# A nanobody against a CopG-family ribbon-helix-helix protein

Our target was a CopG-family ribbon-helix-helix protein from the Rhizobium/Agrobacterium group.

Target sequence: MHLAENDNAATLTLVTNEETVARYRALRKQLDVESDAELVDLALEARDHSSLRTAANATQTKMATSLSLTLPRETLATLAEERMRTGKSYEETIREALRMLASLALSEPAFTAIELAS

Starting nanobody, numbered sequentially along the chain: EVQLLESGGGLVQAGDSLRLSCAASGRTFINSDRGWFRQAPGKEREFVAAIKWSGGSTYYADSVKGRFTISRDNAKNTVYLQMNSLKPEDTAIYYCAAVDIVGKTLYVPNENNNYWGQGTQVTVSS

Here is the predicted structure of the unmutated complex.
């Protein structure tokens, strides 16, 4: 599976837990995003500025579920730079980012979403 | 603990200007996006303006565009709302909150979260 129209994208397959896959699916539905890239970019943005929120404690979960993401070169480069800077795997980085985005977008009644004018 | 404090409210005449401040005590909210909201008696709290921590992007409700300017001083961990050409319909309690701006969506803590300041009253007489 893959490729983008211009070969500037690749498929990244993560071995992760069922909670992360479920969270991904819920976020796709809730946010009505059309691509893996859009969701991953939103998640990474949410992570950058969300130090104020107490993240829900993750339970120990089995890392045996695959999540395949088609990501553009720019997003893959960002993940690679993050891995070099932090030592975290791509899976850990994306899992943490998805958790932060979900804490905003799926945590009613804790937050209300307002669409900003462009 | 809640650590945002609004100040600068008061009674002014229509057409006047007023500057509100939102200061964080300590360093709890150093890297947070901030928003201003207002609530008139008998009405729901409504969005006024927001600013991203980094990059300086700003966002406004249509009702205040061109009249209000949000800014921040990161050295003082303080966000300001400059309100010009005030109208009686701007009368409200103004609240500051720590918010998250992600893409084109502002995520706002609900009323009973501890991310809100206690509010400052702005009253604009005709």
């Amino acid at each position: 599976m893959h490729l983008a129209e211009n070969d500037n994208a690749a498929t990244l397959t993560l071995v992760t837990n069922e909670e992360t896959v479920a969270r991904y699916r819920a976020l796709r539905k809730q946010l009505d995003v059309e691509s893996d890239a859009e969701l991953v970019d939103l998640a990474l943005e949410a992570r950058d500025h969300s130090s104020l929120r107490t993240a829900a404690n993750a339970t120990q979960t089995k890392m045996a579920t695959s999540l395949s993401l088609t990501l553009p070169r720019e997003t893959l480069a960002t993940l690679a730079e993050e891995r070099m800077r932090t030592g975290k795997s791509y899976e850990e980085t994306i899992r943490e980012a998805l958790r932060m985005l979900a804490s905003l977008a799926l945590s009613e009644p804790a937050f209300t979403a307002i669409e900003l004018a462009s | 603990e809640v650590q945002l404090l609004e100040s600068g409210g008061g009674l002014v005449q229509a057409g006047d200007s007023l500057r509100l401040s939102c200061a964080a005590s300590g360093r709890t909210f150093i890297n947070s996006d901030r928003g201003w909201f207002r609530q008139a008696p008998g009405k729901e709290r409504e969005f006024v303006a927001a600013i991203k921590w980094s990059g300086g992007s700003t966002y406004y409700a249509d009702s205040v565009k061109g009249r209000f300017t949000i800014s921040r001083d990161n050295a003082k961990n303080t966000v300001y709302l400059q309100m010009n050409s005030l109208k009686p319909e701007d009368t409200a309690i103004y609240y500051c909150a720590a918010v998250d701006i992600v893409g084109k969506t502002l995520y706002v803590p609900n009323e009973n979260n501890n991310y809100w300041g206690q509010g400052t009253q702005v009253t604009v007489s005709s």

The structures and binding effects you will see are all model predictions, and experiments might tell a different story.

## CDR3 along the target's strand

We began with Phe29Ser/Leu106Tyr/Tyr107Ile/Pro109Met. In CDR1, Phe29 only grazed the target's Leu52. In CDR3, Leu106 paired its backbone with the target's Ile114 and lay against Ile114 and Leu116. Tyr107 rested on the target's Leu104, Ala105 and Ala113, and Pro109 on its Phe111.

The prediction marked this mutant as sharply affinity-lowering. No reliable pose emerged, so we had no new contacts to read. Reshaping so much of a closely fitted stretch may have spoiled it, but we could not blame any one mutation.

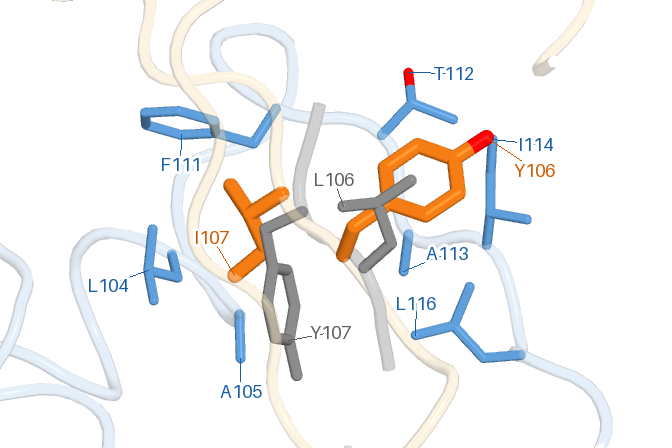
Tyr107Ile and Leu106Tyr, laid onto the earlier pose near the target's Leu104, Ile114 and Leu116, with old side chains gray, new ones orange and target residues blue. Throughout, dashed lines are the polar contacts of just the one model drawn; the text counts only contacts that most of the models share.

Next came Ala98Ser/Asp100Trp/Tyr107Glu/Tyr115Phe, all in CDR3. Ala98 brushed the target's Leu52, while Tyr115 leaned on that leucine and hydrogen-bonded to its backbone. Asp100 formed a salt bridge with the target's Arg53 and touched its Leu104, as Tyr107 also did.

Predicted affinity went down, and the complex could not be placed with confidence. One plausible cost was putting a charged glutamate where a tyrosine ring had covered nonpolar surface.

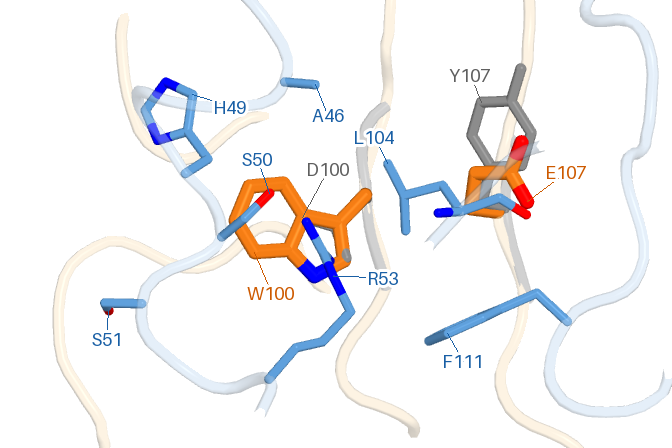
Asp100Trp and Tyr107Glu, superimposed on the earlier pose near the target's His49, Arg53, Leu104 and Phe111.

## The CDRs against the helices and His49

Then we had Asn31Phe/Asp100His/Val102Ile. Asn31, in CDR1, made glancing contact with the target's His49. Asp100 held the bridge to Arg53, and Val102 sat against the target's helical Leu42, Glu45 and Ala46.

This binder was predicted to be looser than the running best. It had no dependable pose, and the contacts could not tell us why.

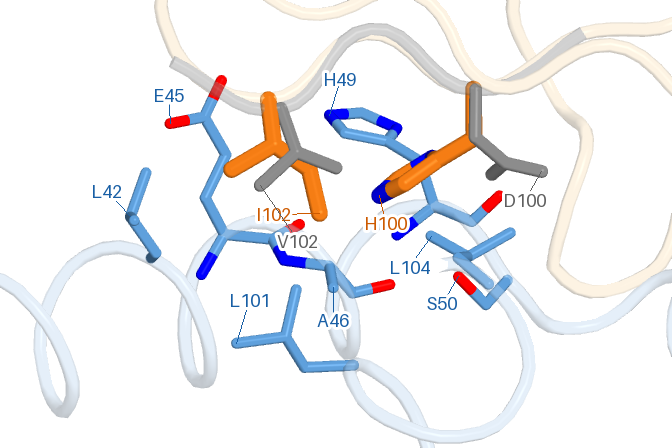
Val102Ile and Asp100His, laid onto the earlier pose beside the target's Leu42, Ala46, His49 and Leu104.

Thr28Ala/Lys52Arg/Ser54Gly took us into CDR1 and CDR2. Thr28 had no lasting contact, Lys52 formed a salt bridge with the target's Glu45, and Ser54 skimmed its His49.

The computed strength of binding shrank, and the pose became uncertain. Arginine kept the charge but changed its reach and shape, and glycine may have loosened the loop. Either could have mattered.

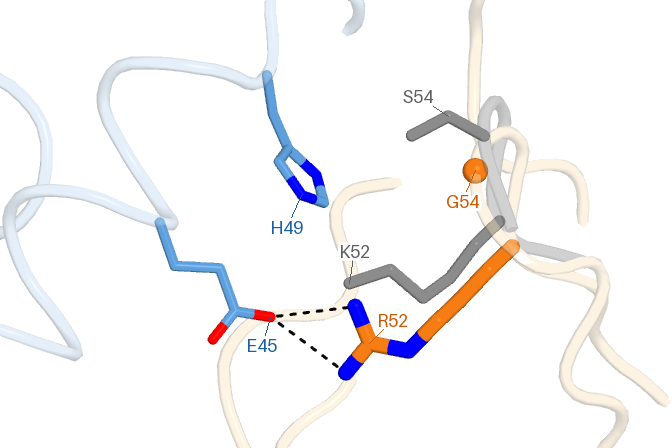
Lys52Arg and Ser54Gly, with the target's Glu45 and His49.

Now consider Asn31Leu/Val99Ala/Val102Ile/Leu106Ile. Asn31 lay at the fringe by the target's His49, and Val99 had no regular partner. Val102 faced the helix, and Leu106 ran alongside the target's Ile114.

With these introduced, the predicted verdict was severe impairment, with no trustworthy pose. Isoleucine branches closer to the backbone than leucine, which might have hurt at 106. Notice, too, that both mutants with a greasy residue at 31 had lost, although both also carried Val102Ile.

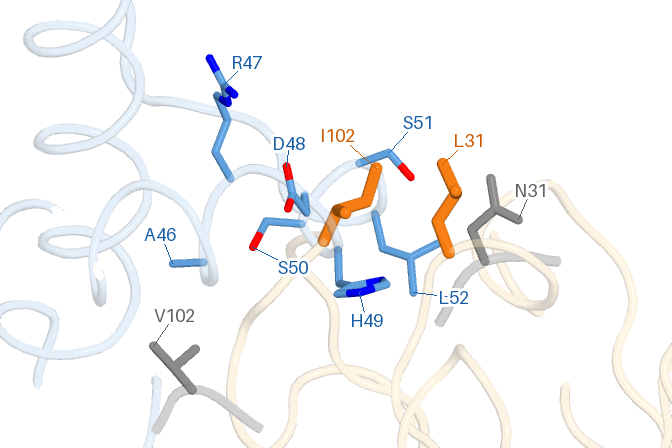
Val102Ile and Asn31Leu, overlaid on the earlier pose near the target's Ala46, His49 and Ser50.

## The patch around the target's Leu104 and Phe111

In Ser32Val/Asp100Tyr/Leu106Phe, the CDR1 serine had no stable contact to give up. Asp100 had its bridge to the target's Arg53, and Leu106 covered the target's Ile114 and Leu116.

This mutant roughly matched the running best in predicted binding, so we kept the starting design. Tyr100 lost the bridge, but settled against the target's His49, Leu52, Leu104 and Phe111 and hydrogen-bonded to its Ser51, which Val32 just reached. Phe106 kept the backbone bond and the Leu116 contact, but no longer packed against Ile114.

Elsewhere, the binder's Ile101 gained a backbone hydrogen bond to His49, Tyr107 reached Phe111, and Tyr115 stopped packing against Leu52. Gains and losses may simply have cancelled.

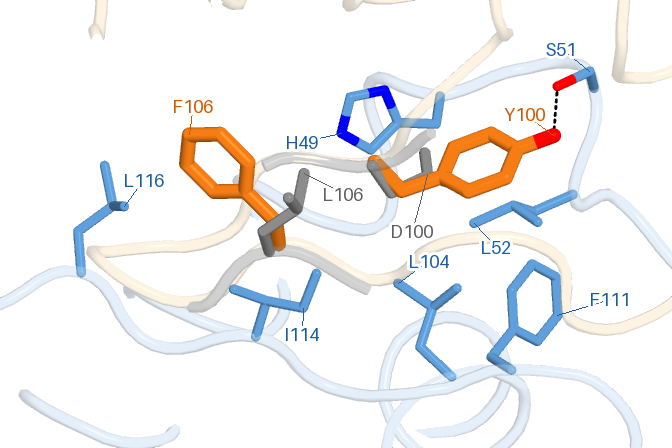
Asp100Tyr and Leu106Phe, with the target's His49, Ser51, Leu104, Phe111, Ile114 and Leu116.

Tyr107Val was a single mutation, replacing the ring that lay across the target's Leu104, Ala105 and Ala113.

The prediction classed it as affinity-lowering, and gave no convincing pose. Here we could assign the loss to one position. Valine was hydrophobic but probably too short to span the patch, which fitted the earlier losses involving isoleucine and glutamate.

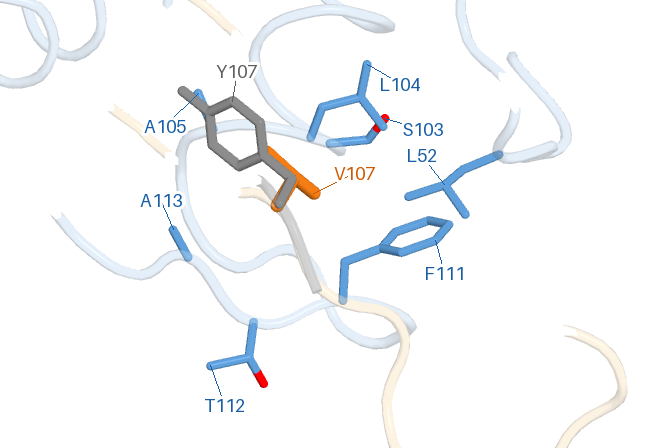
Tyr107Val, with the target's Leu104, Ala105, Phe111 and Ala113.

Asp100His also came alone, replacing the aspartate that touched the target's Leu104 and bridged to its Arg53.

Predicted affinity went up, and this mutant became the running best. The bridge disappeared, and His100 nestled against the target's Leu52, Leu104 and Phe111. As with tyrosine, the binder's Ile101 bonded to His49, Tyr107 picked up Phe111, and Tyr115 lost its packing on Leu52.

A compact ring apparently suited this largely nonpolar site better than a carboxylate, which is costly to strip of water. The same histidine had been part of an earlier losing mutant, so its companions had probably masked the benefit.

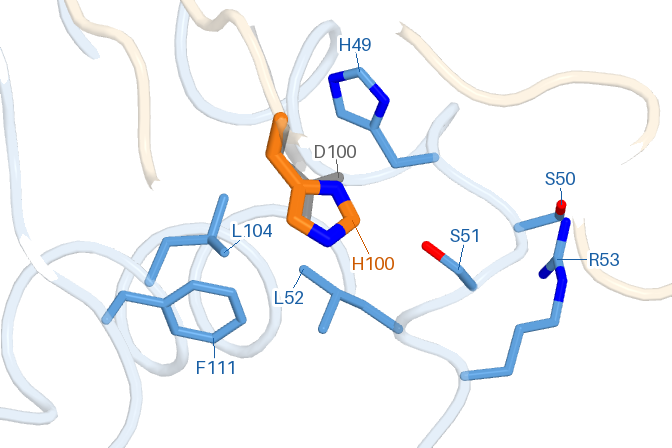
Asp100His, with the target's Leu52, Arg53, Leu104 and Phe111.

## The stretch between the target's Glu45 and Glu115

On that new background we tried Val102Asn/Gly103Asn/Thr105Arg/Leu106Ile. Val102 lay on the target's helix, and the Gly103 backbone hydrogen-bonded to its Glu45. Thr105 touched the target's Ala113 and now bonded to its Glu115, while Leu106 paired with Ile114.

The model expected a far looser binder than the running best, and offered no firm pose. Asparagine at 102 would have brought a polar group against nonpolar surface, and losing the glycine may have strained the loop.

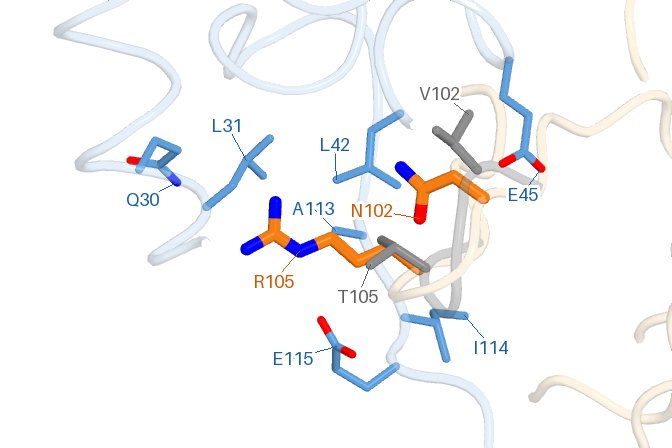
Thr105Arg and Val102Asn, laid onto the earlier pose near the target's Leu31, Leu42, Glu45 and Glu115.

Asp33Ile/Gly103Tyr/Leu106Arg/Pro109Lys followed. Asp33, in CDR1, only brushed the target's His49. Gly103 bonded to the target's Glu45, Leu106 covered its Ile114 and Leu116, and Pro109 rested on its Phe111.

The predicted strength of binding shrank dramatically, leaving no credible pose. Charges had replaced nonpolar contacts at 106 and 109, and a large ring had replaced the glycine, so we had several suspects.

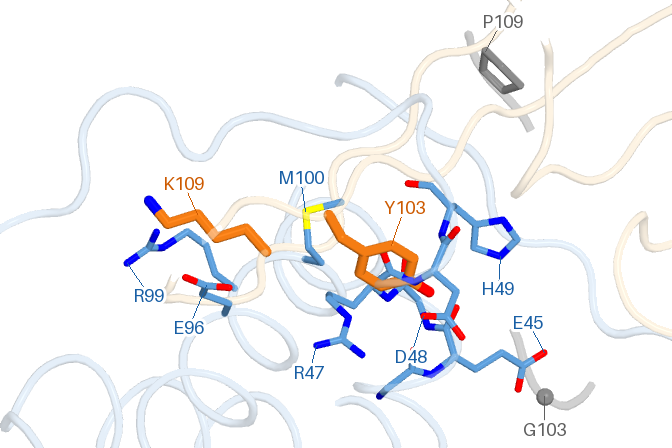
Gly103Tyr and Pro109Lys, superimposed on the earlier pose near the target's Glu45, His49, Glu96 and Met100.

Then came Gly103Leu/Thr105Ile/Tyr107Trp. Gly103 and Thr105 supplied hydrogen bonds to the target's Glu45 and Glu115, respectively. Tyr107 spanned the target's Leu104, Ala105, Phe111 and Ala113.

For this combination the computed verdict was heavy impairment, again without a settled pose. Isoleucine could not make threonine's side-chain hydrogen bond, and tryptophan may have been too broad. Every replacement of Gly103 so far had accompanied a large loss, suggesting little room for a side chain there.

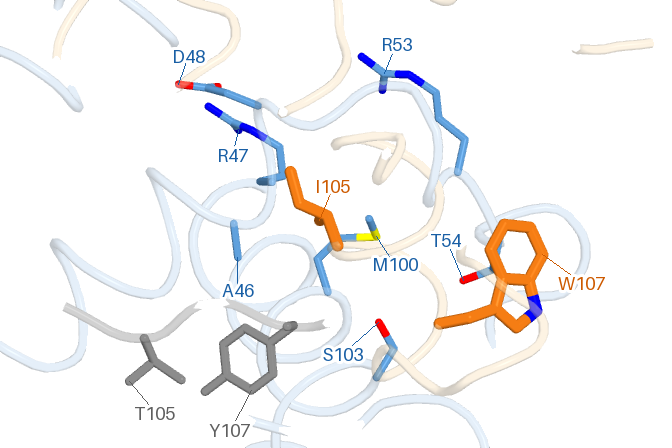
Tyr107Trp and Thr105Ile, overlaid on the earlier pose, with the target's Ala46, Arg53, Met100 and Ser103.

Our next mutant was Ser54Arg/Val102Ile/Thr105Arg. Ser54 by now had no consistent contact. Val102 touched the target's Leu42, Glu45 and Ala46, and Thr105 its Ala113 and Glu115.

It was predicted to outbind the running best, and all three mutations were carried forward. Arg54 formed a salt bridge with the target's Asp48. Ile102 kept valine's contacts and extended to the target's Leu101 and Leu104. Arg105 bridged to the target's Glu115, lay against its Leu31 and hydrogen-bonded to that leucine's backbone. The hydrogen bond to His49 also passed from the binder's Ile101 to His100.

Fuller packing and complementary charges were a reasonable explanation, though we could not divide the credit. Both Ile102 and Arg105 had appeared in losing mutants, so their company evidently mattered.

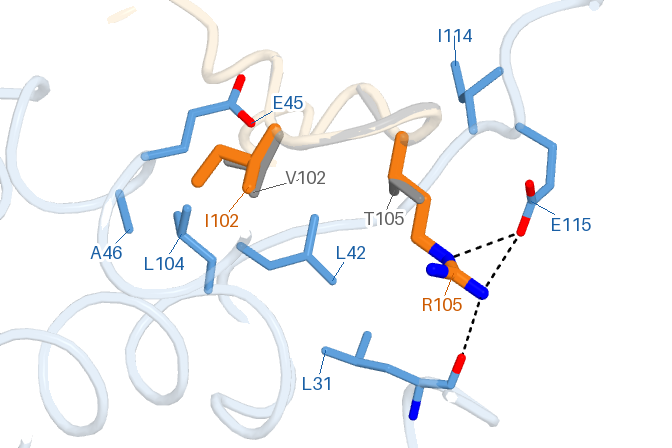
Val102Ile and Thr105Arg, with the target's Leu31, Leu42, Ala46, Leu104 and Glu115.

From there we tried Arg54Asn/Gly103Ala/Arg105Lys/Leu106Phe. The arginines were bridging to the target's Asp48 and Glu115, Gly103 was bonded to its Glu45, and Leu106 lay on its Ile114 and Leu116.

The prediction labelled this mutant strongly affinity-lowering, with no secure pose. Asparagine removed a charge, and lysine may not have reproduced arginine's hydrogen bonding. Phe106 had been tolerated in another setting, whereas even alanine at 103 now coincided with a large loss.

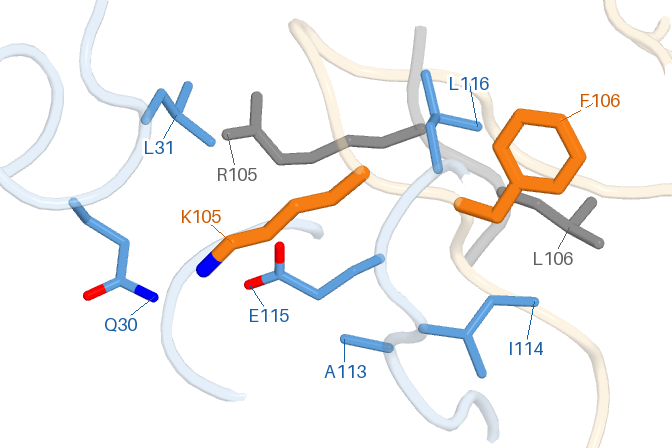
Arg105Lys and Leu106Phe, with the target's Leu31, Ile114, Glu115 and Leu116.

## The strand's ends and the neighbouring loops

In Asn31Asp/Lys104Arg/Leu106Met/Asn110Gln, Asn31 started with no persistent contact. Lys104 and Leu106 paired their backbones with the target's Leu116 and Ile114. Asn110 hydrogen-bonded to the target's Pro109, Ala110 and Thr112, and touched its Ala110 and Phe111.

Computed affinity rose, making this the running best. Asp31 hydrogen-bonded to the target's Ser50. Arg104 kept its backbone pairing and reached the target's Ser118, while Met106 preserved leucine's contacts. Gln110 let go of Pro109 and Phe111, but stayed bonded to Ala110 and Thr112 and packed against both. The binder's Ile101 also regained contact with Leu116.

These conservative changes may have refined the edges while preserving the strand pairing, but none was tested alone.

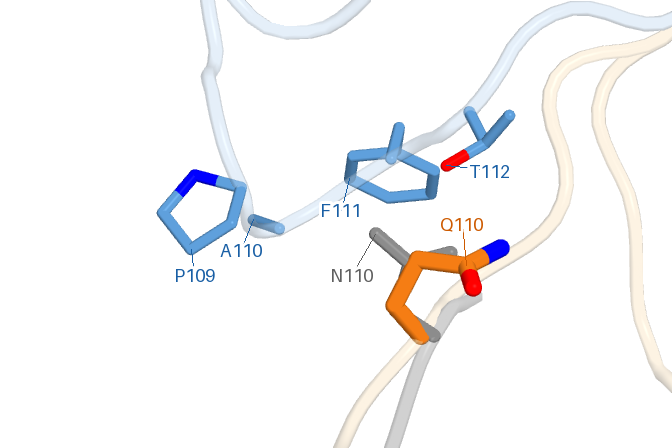
Asn110Gln, with the target's Pro109, Ala110, Phe111 and Thr112.

We then tried Tyr59Thr/His100Asp/Ile101Ser. Tyr59, in CDR2, and Ile101 both pressed on the target's Leu116. His100 hydrogen-bonded to the target's His49 and lay against its Leu52, Leu104 and Phe111.

This binder was predicted to be much looser than the running best, and its pose was unresolved. It undid the beneficial histidine and trimmed the cover over Leu116, probably weakening both sites.

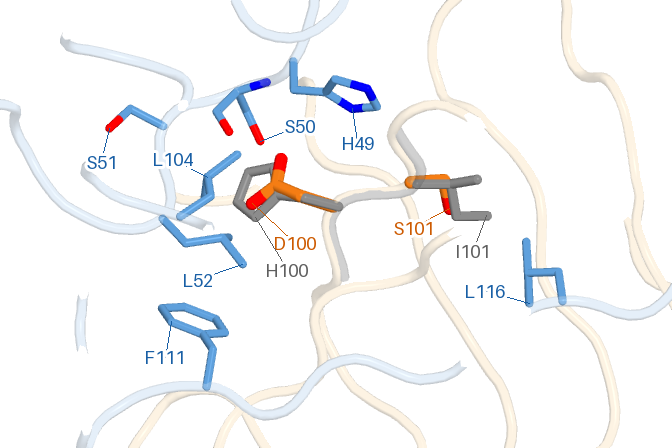
His100Asp and Ile101Ser, laid onto the earlier pose near the target's His49, Leu52, Phe111 and Leu116.

## What this target asked of a binder

The best design overall carried Asn31Asp/Ser54Arg/Asp100His/Val102Ile/Lys104Arg/Thr105Arg/Leu106Met/Asn110Gln. It was predicted to bind far better than the start, with moderate confidence in the modelled interface.

Its sequence: EVQLLESGGGLVQAGDSLRLSCAASGRTFIDSDRGWFRQAPGKEREFVAAIKWRGGSTYYADSVKGRFTISRDNAKNTVYLQMNSLKPEDTAIYYCAAVHIIGRRMYVPQENNNYWGQGTQVTVSS

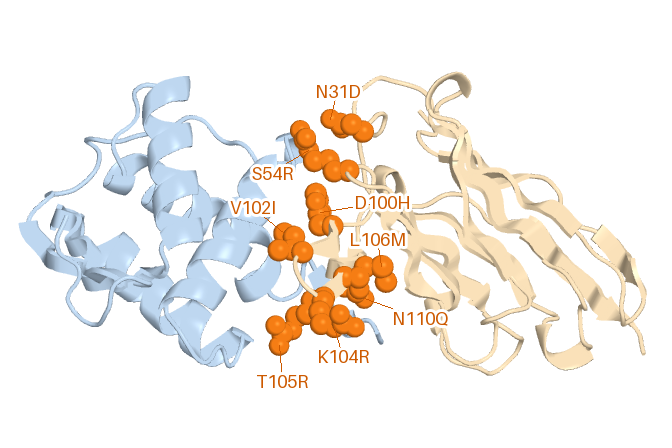
The whole final complex, with the target pale blue, the binder pale orange and side chains that differ from the start as orange spheres.

So what did the predictions favor? At the core was a CDR3 strand whose residues 104, 106, 108 and 110 paired backbones with the target's Leu116, Ile114, Thr112 and Ala110. Nonpolar packing surrounded it: leucine or methionine at 106, proline at 109, isoleucine at 102 against the helices, and the binder's Phe47, Tyr59 and Ile101 over the target's Leu116. The clearest preferences, each tested alone, were histidine over aspartate at 100 and tyrosine over valine at 107, both rings facing the target's Leu104 and Phe111.

Around that core, the predictions favored positive residues near target acids: Lys52 by Glu45, Arg105 by Glu115, and Arg54 by Asp48, although that last pair only packed together in the final model. Polar residues suited the edges, with Asp31 at the target's Ser50 and Gln110 at its Thr112.

They argued against shrinking Tyr107. More tentatively, since these changes always came in company, they discouraged any side chain at 103, greasy residues at 31, isoleucine at 106, and charged or small polar replacements for the nonpolar contacts.